Nanobody substitutions against a bacterial YCII-related domain

The starting design is a 124-residue nanobody with no reliable predicted placement on its target, a bacterial YCII-related domain-containing protein. All structures and binding outcomes here come from computational prediction, not measurement.

Target: MVHFMLEITYTVPLEQIEPIVAEHRAFLQTGYDQGLLLMAGPQNPRIGGIVIARAASLAAIQAFFANDPYQSANVAEYRFVEFNPVKHQPWLEEWVTGNVE

Starting nanobody: QVQLQESGGGLVQPGSSLRLSCAASGFDFDNTILHWVRQAPGKGPEWVSSIGSITGTTNYATSVKGRFSISRDNPSKTLYLQMNSLRPEDSAVYYCAALPPSVSLSIEELLKYRGQGTQVTVSS

Backbone model:
């Protein structure tokens, strides 16, 4: 299992993002349902979003986010930062060491 | 200090082309998302186009899509807007804009971090 921090950066003004937010959040819910996502939220200031994720590989998480409405609408750029969560709260052990089905 | 200087505007006939330039300095141009906004007399500001810094993704307002093309040249720190098939409704002052990472990406903020503008007038 490989862990990622996704940096999503908007390439258009927020006024162009707002109509798509609901669809983007519904898409993210499918990632939570699949056990791929831990948490996500807008950056402050709101220049994009951050997502904490896991997958079998970089290719797997990229394939998942290829269906993101922000990607389909071409309104954001994505950076996938792989990291190893060697320190974490005890109650996150299953997330860190577990698998997705 | 951040500097943005637009040029290339003028008075042209409908159907003409113009290429706008924006010379930039005083910030991390290569890693900054860049924008064109315009404002006609008596109208609110209008976002025109943006170009990303990571993949170079381009975006356009519906009113200009297919006619305008945004590009950037990182070595020369210059942003461009190629405007083809110009219409009278494209007449406006055109501004380039670049936001610092400490502010939200909104049209209101873009107007605060812009150059002096260049006038484009399309009339017969």
């Amino acid at each position: 299992m490989v862990h990622f921090m996704l940096e999503i950066t908007y390439t258009v003004p927020l006024e162009q993002i707002e109509p798509i937010v609901a669809e983007h959040r519904a898409f993210l819910q499918t990632g939570y349902d699949q056990g791929l996502l831990l948490m996500a939220g807008p950056q402050n200031p709101r220049i994009g979003g951050i997502v904490i994720a896991r997958a079998a590989s970089l290719a797997a998480i990229q394939a998942f986010f290829a269906n993101d409405p922000y990607q389909s609408a071409n309104v954001a750029e994505y950076r996938f930062v792989e990291f190893n969560p060697v320190k974490h709260q005890p109650w996150l052990e299953e997330w860190v060491t577990g698998n997705v089905e | 200090q951040v500097q943005l200087q637009e040029s290339g505007g003028g008075l042209v006939q409908p159907g003409s082309s113009l290429r706008l330039s924006c010379a930039a300095s005083g910030f991390d141009f290569d890693n900054t998302i860049l924008h064109w906004v315009r404002q006609a007399p008596g109208k609110g500001p209008e976002w025109v186009s943006s170009i990303g810094s990571i993949t170079g993704t381009t975006n356009y307002a519906t009113s200009v899509k297919g006619r305008f093309s945004i590009s950037r040249d990182n070595p020369s720190k210059t942003l461009y807007l190629q405007m083809n098939s110009l219409r009278p409704e494209d007449s406006a002052v055109y501004y380039c804009a670049a936001l610092p990472p400490s502010v939200s990406l909104s049209i209101e903020e873009l107007l605060k971090y812009r150059g002096q503008g260049t006038q484009v007038t399309v009339s017969s």

Numbering is sequential along each chain, with no antibody scheme. Each trial alters the incumbent, the best nanobody so far, in its binding loops (CDRs), and only improvements are carried forward.

1. Q: What do T58E in CDR2 and V103W in CDR3 do? A: Predicted affinity is lower, so the starting design stays. Neither design docks convincingly, leaving no contacts to explain the difference.

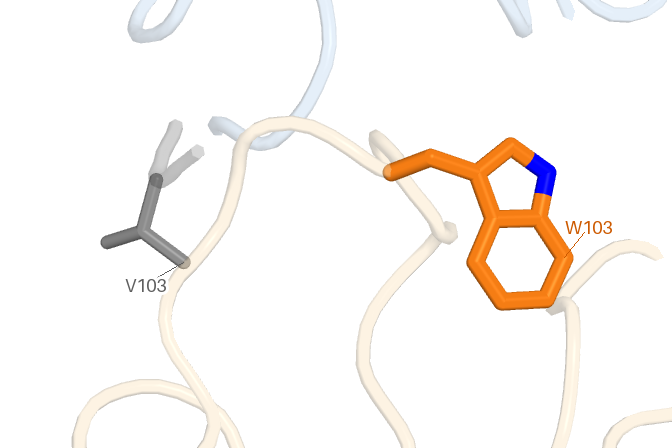
V103W with the old binder overlaid on the new pose, old side chain gray and new orange; target residues, blue elsewhere, are too distant to draw. These views use one predicted model apiece and draw its polar contacts as dashes; only those that persist from model to model count as bonds in the text.

2. Q: How does S106R in CDR3 fare? A: It is predicted to bind better and becomes the incumbent. The nanobody now has a defined pose, with R106 resting against target L14 and forming a salt bridge with target E18, despite the nearby positive charge of target R46. Either contact may help seat the loop.

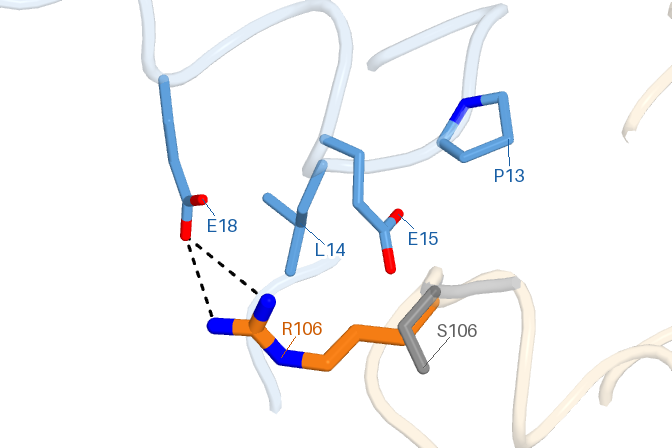
S106R with target P13, L14, E15 and E18.

3. Q: What about S102T and L105Y, both in CDR3? A: Predicted affinity is about the same, and neither is kept. Residue 102 still grazes target P45. The tyrosine retains a backbone hydrogen bond to target L14, but trades leucine's packing against target Y10, V12 and P13 for contact with target I47 and a backbone bond to target R46. Binder T57 stops packing against target E77. Gains and losses may cancel.

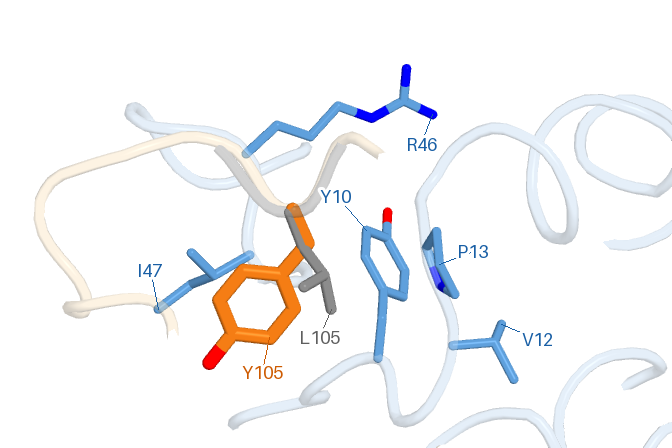
L105Y with target Y10, V12, P13, R46 and I47.

4. Q: What follows from S102G in CDR3? A: It is predicted to weaken binding greatly, and the pose becomes uncertain. Serine only brushes target P45, so lost contact explains little. Glycine may make the loop too flexible.

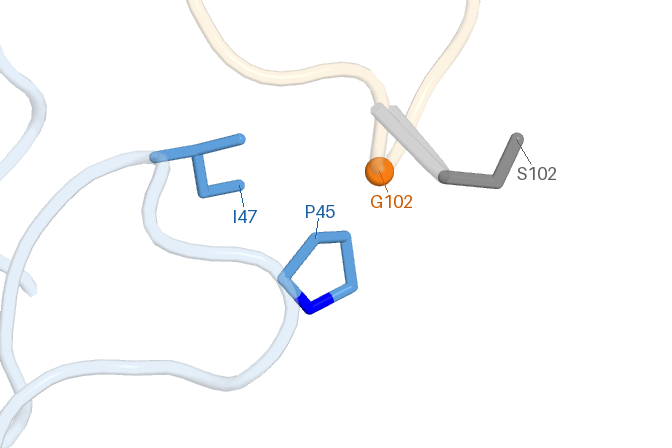
S102G with target P45 and I47.

5. Q: What does I54R in CDR2 do? A: The calculation favors it, and it joins S106R in the incumbent. Arginine keeps isoleucine's packing and backbone hydrogen bond with target E77, adds a salt bridge to target E7, and lies against target R79 despite their like charges. A long polar side chain may suit this charged strand surface. Neighbors also shift: binder S50 meets target V12, binder N59 moves a hydrogen bond from target T11 to A73, and binder T57 releases target E77.

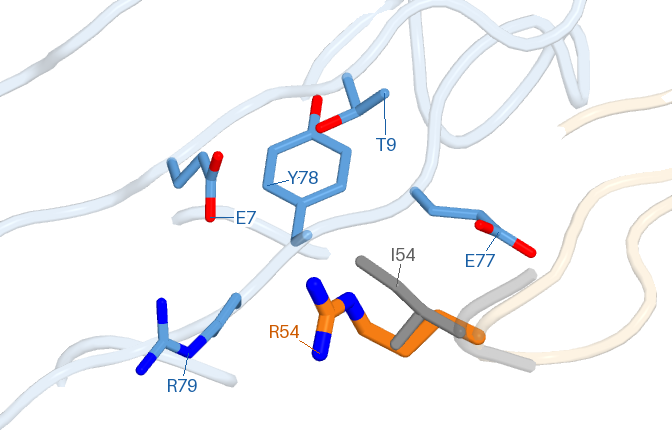
I54R with target E7, T9, E77, Y78 and R79.

6. Q: How does S102L in CDR3 compare? A: Predicted binding is essentially unchanged, so serine stays. Leucine makes fuller contact with target P45, and binder L105 exchanges target Y10 for T11. Binder S50 loses its packing against target V12, and binder R106 its salt bridge to target E18, suggesting that neither contact is essential.

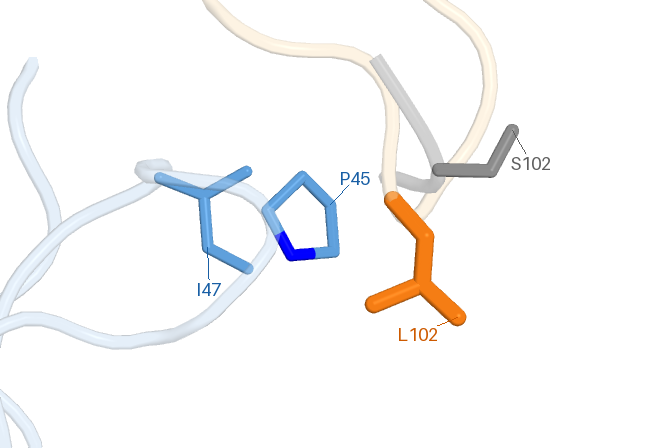
S102L with target P45 and I47.

7. Q: What happens with G52Q and R54N in CDR2? A: The pair is predicted to bind far worse and cannot be placed reliably. Binder G52 sits just within reach of target T11 and E77, where glutamine could crowd the interface, while asparagine lacks arginine's length. Their effects cannot be separated here.

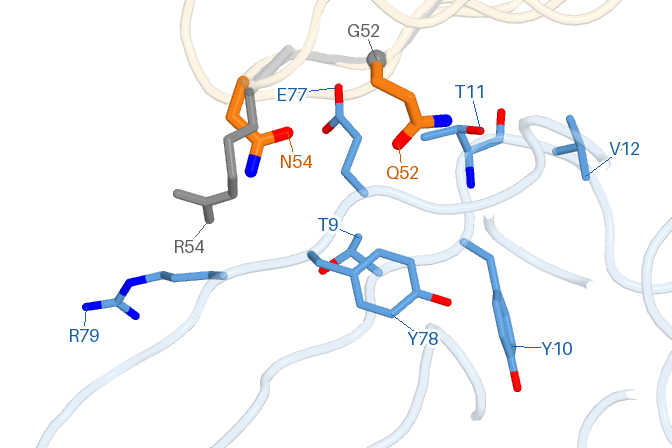
G52Q and R54N overlaid on the earlier pose, with target residues including T11, E77 and R79.

8. Q: And R54D in CDR2 with I107K in CDR3? A: Predicted affinity is much lower, with no dependable pose. Aspartate would face the acidic target residues E7 and E77. Lysine replaces an isoleucine that lies against target P13 and E15 and bonds to E15 through its backbone. Repulsion, disturbed packing or both could be responsible.

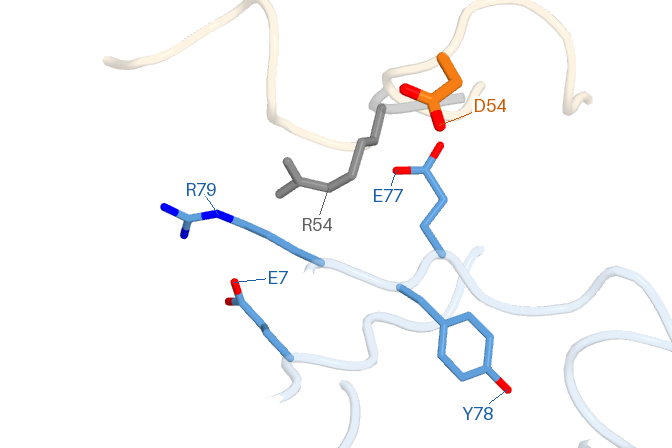
R54D with target E7, E77, Y78 and R79.

9. Q: What is the effect of H35E in CDR1? A: The calculation strongly disfavors it and no longer settles on a pose. Histidine only skims target T11, so direct contacts do not explain this. A negative charge may be poorly tolerated so near the nanobody's core.

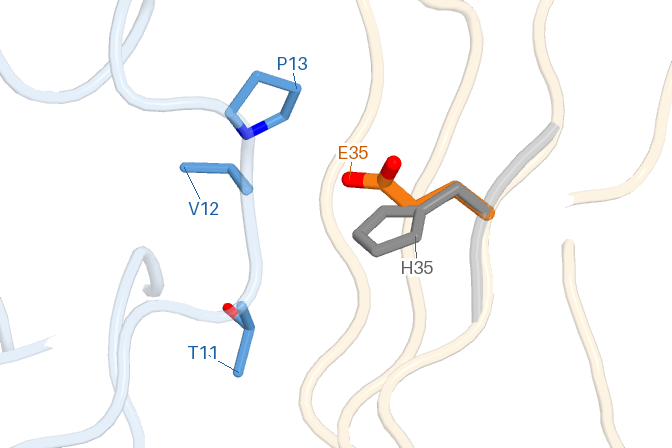
H35E overlaid on the earlier pose, with target T11, V12 and P13.

10. Q: How do S50F and R54Y in CDR2 fare? A: They are predicted to weaken binding sharply, leaving the placement unresolved. In the incumbent, S50 hydrogen-bonds to the backbone of target T11 and touches target V12, while R54 pairs with target E7. Aromatic rings may fit poorly at either site.

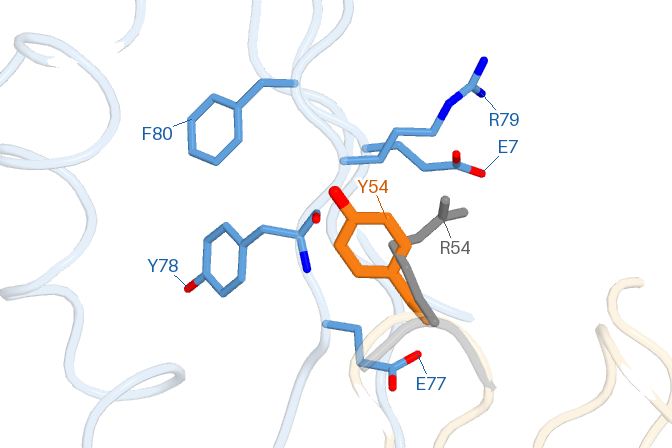
R54Y overlaid on the earlier pose, with target residues including E7, E77 and R79.

11. Q: What about G52E in CDR2? A: It is predicted to bind much worse, without a clear pose. Glycine's close approach to target T11 and E77 may leave no room for a long side chain, which would also fit the result with G52Q.

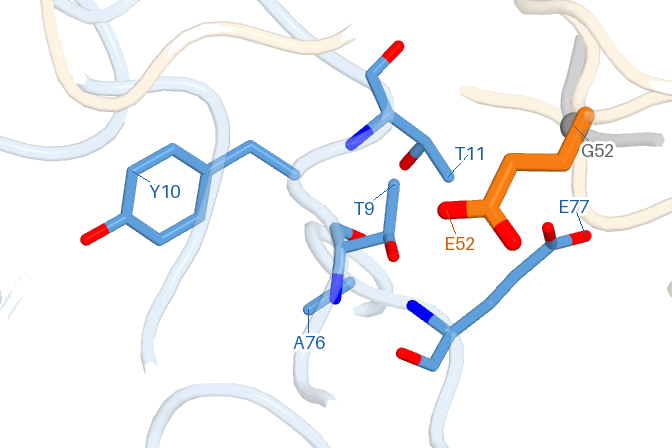
G52E overlaid on the earlier pose, with target T9, Y10, T11, A76 and E77.

12. Q: What does R54P do in CDR2? A: Predicted affinity is lower. Proline gives up the contacts with target E7 and R79 and merely grazes target E77, lacking the amide hydrogen for a backbone bond. Binder S53 also loses its bond to target E77, and binder S50 its hold on target T11 and V12, suggesting a distorted loop.

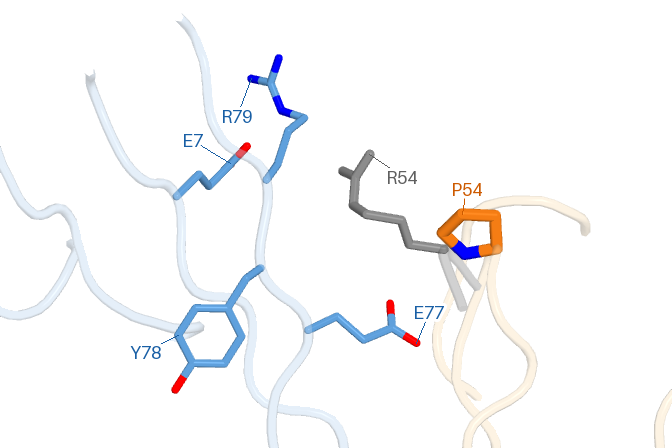
R54P with target E7, E77, Y78 and R79.

13. Q: How does N59W in CDR2 compare? A: It is heavily disfavored by the calculation, and no trustworthy pose emerges. Asparagine sits against target V12 and hydrogen-bonds to the backbone of target A73 and N74. Bulky tryptophan probably cannot reproduce that compact polar fit.

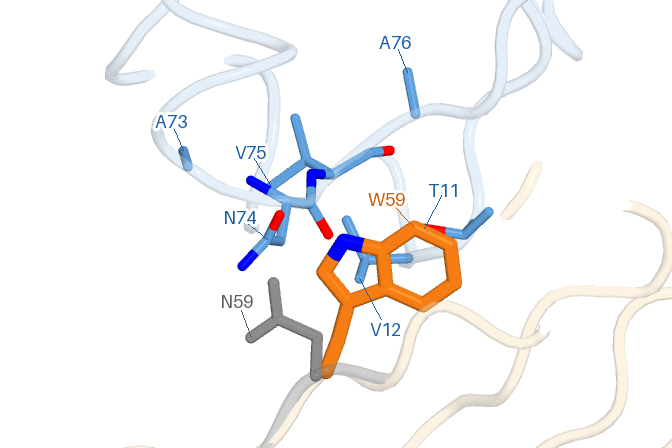
N59W overlaid on the earlier pose, with target residues including V12, A73 and N74.

14. Q: What follows from S50V in CDR2? A: Predicted affinity is far lower, and the docking is uncertain. Valine lacks the hydroxyl that bonds to the backbone of target T11 and is larger than serine. Either difference could matter, and both also apply to S50F.

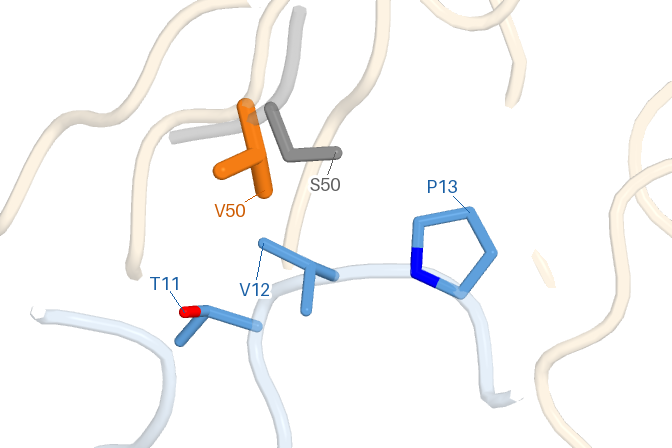
S50V with target T11, V12 and P13.

15. Q: What happens with H35T in CDR1 and N59F in CDR2? A: The variant is predicted to bind far worse and has no settled position. Phenylalanine cannot make asparagine's bonds to target A73 and N74, but replacing the histidine near target T11 may also contribute.

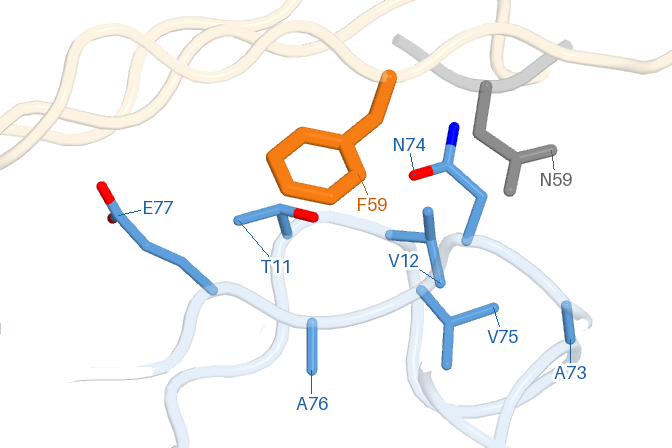
N59F with target residues including V12, A73 and N74.

16. Q: What about I33H in CDR1 with R54Q in CDR2? A: Together they are predicted to weaken binding. Histidine preserves isoleucine's contact with target T11 and adds a hydrogen bond to target T9. Glutamine retains the packing and backbone bond with target E77 but loses target E7 and R79.

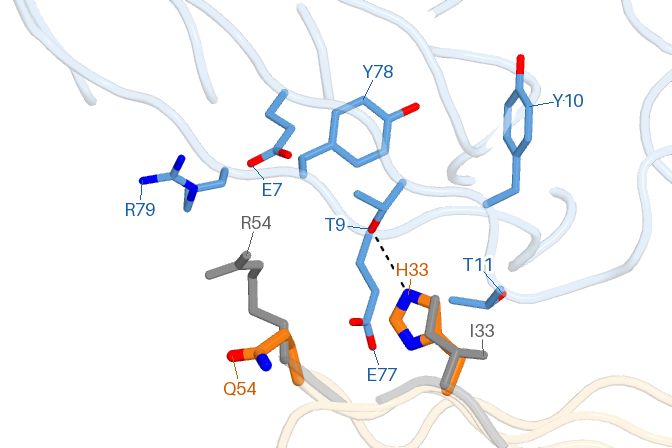
I33H and R54Q with target residues including E7, T9, T11 and E77.

17. Q: What does R54Q do alone? A: Predicted affinity holds about level, and arginine stays. Glutamine again keeps only the contacts with target E77, so the salt bridge to target E7 appears dispensable, perhaps because repulsion from target R79 disappears with it. This points to I33H as the liability in trial 16, despite its added hydrogen bond.

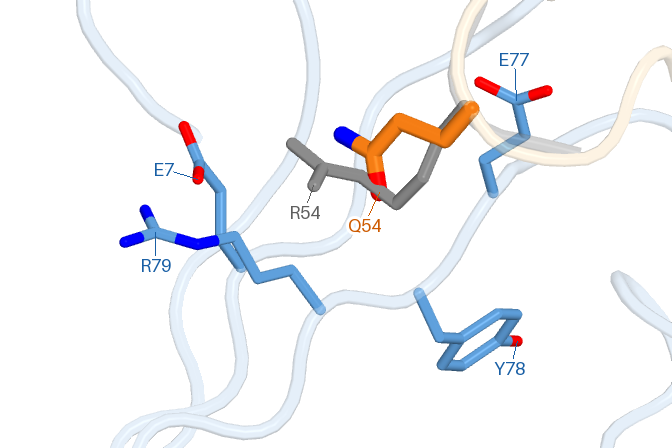
R54Q with target E7, E77, Y78 and R79.

18. Q: How do L105I and R106T in CDR3 fare? A: Predicted affinity is much higher, and both enter the incumbent. I105 keeps the backbone bond to target L14 and contact with target V12 and P13, while exchanging target Y10 for T11. T106 still rests against target L14, shedding both the salt bridge to target E18 and the like charge beside target R46. Binder S50 loses contact with target V12, and binder I107 loses target P13 and its bond to target E15. Better fit or reduced repulsion may outweigh these losses, but neither substitution can be credited alone.

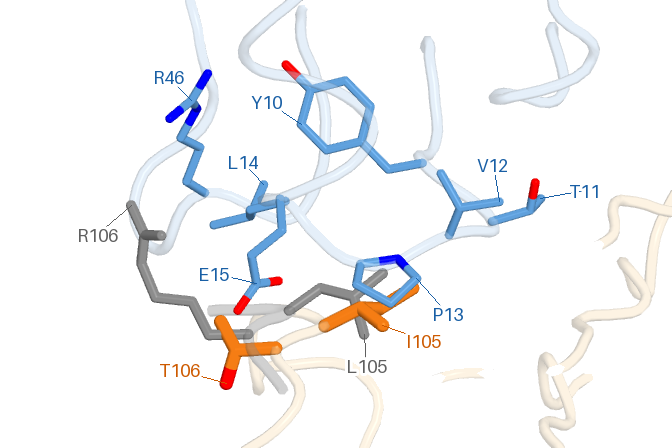
L105I and R106T with target Y10 through E15 and R46.

The best design overall carries I54R, L105I and S106T relative to the start. It has a well-defined modelled interface and is predicted to bind far better than the starting nanobody.

Final nanobody: QVQLQESGGGLVQPGSSLRLSCAASGFDFDNTILHWVRQAPGKGPEWVSSIGSRTGTTNYATSVKGRFSISRDNPSKTLYLQMNSLRPEDSAVYYCAALPPSVSITIEELLKYRGQGTQVTVSS

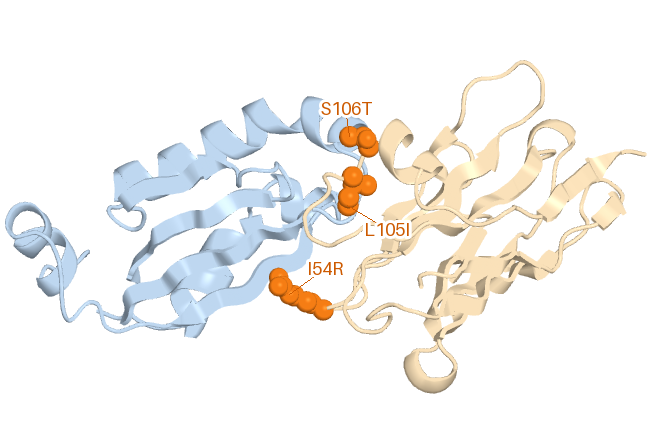
The final complex, target pale blue and binder pale orange, with side chains that differ from the start as orange spheres.

The predictions favor a binder that covers the target's T11 to L14 stretch with largely nonpolar packing, supplied here by I33, framework W47, I105 and T106. They also favor hydrogen bonds to the target's backbone: a small serine at binder position 50 reaches T11, asparagine at 59 reaches A73 and N74, and the backbone of 105 meets L14. The backbone of binder residues 53 to 56 cradles target E77, with a long polar arginine or glutamine serving about equally at 54.

The calculations argue against proline at binder position 54, long side chains at 52, larger hydrophobic ones at 50 or 59, glutamate at 35, glycine at 102 and probably histidine at 33. Overall, predicted binding seems to depend more on close fit and backbone hydrogen bonds than on added salt bridges.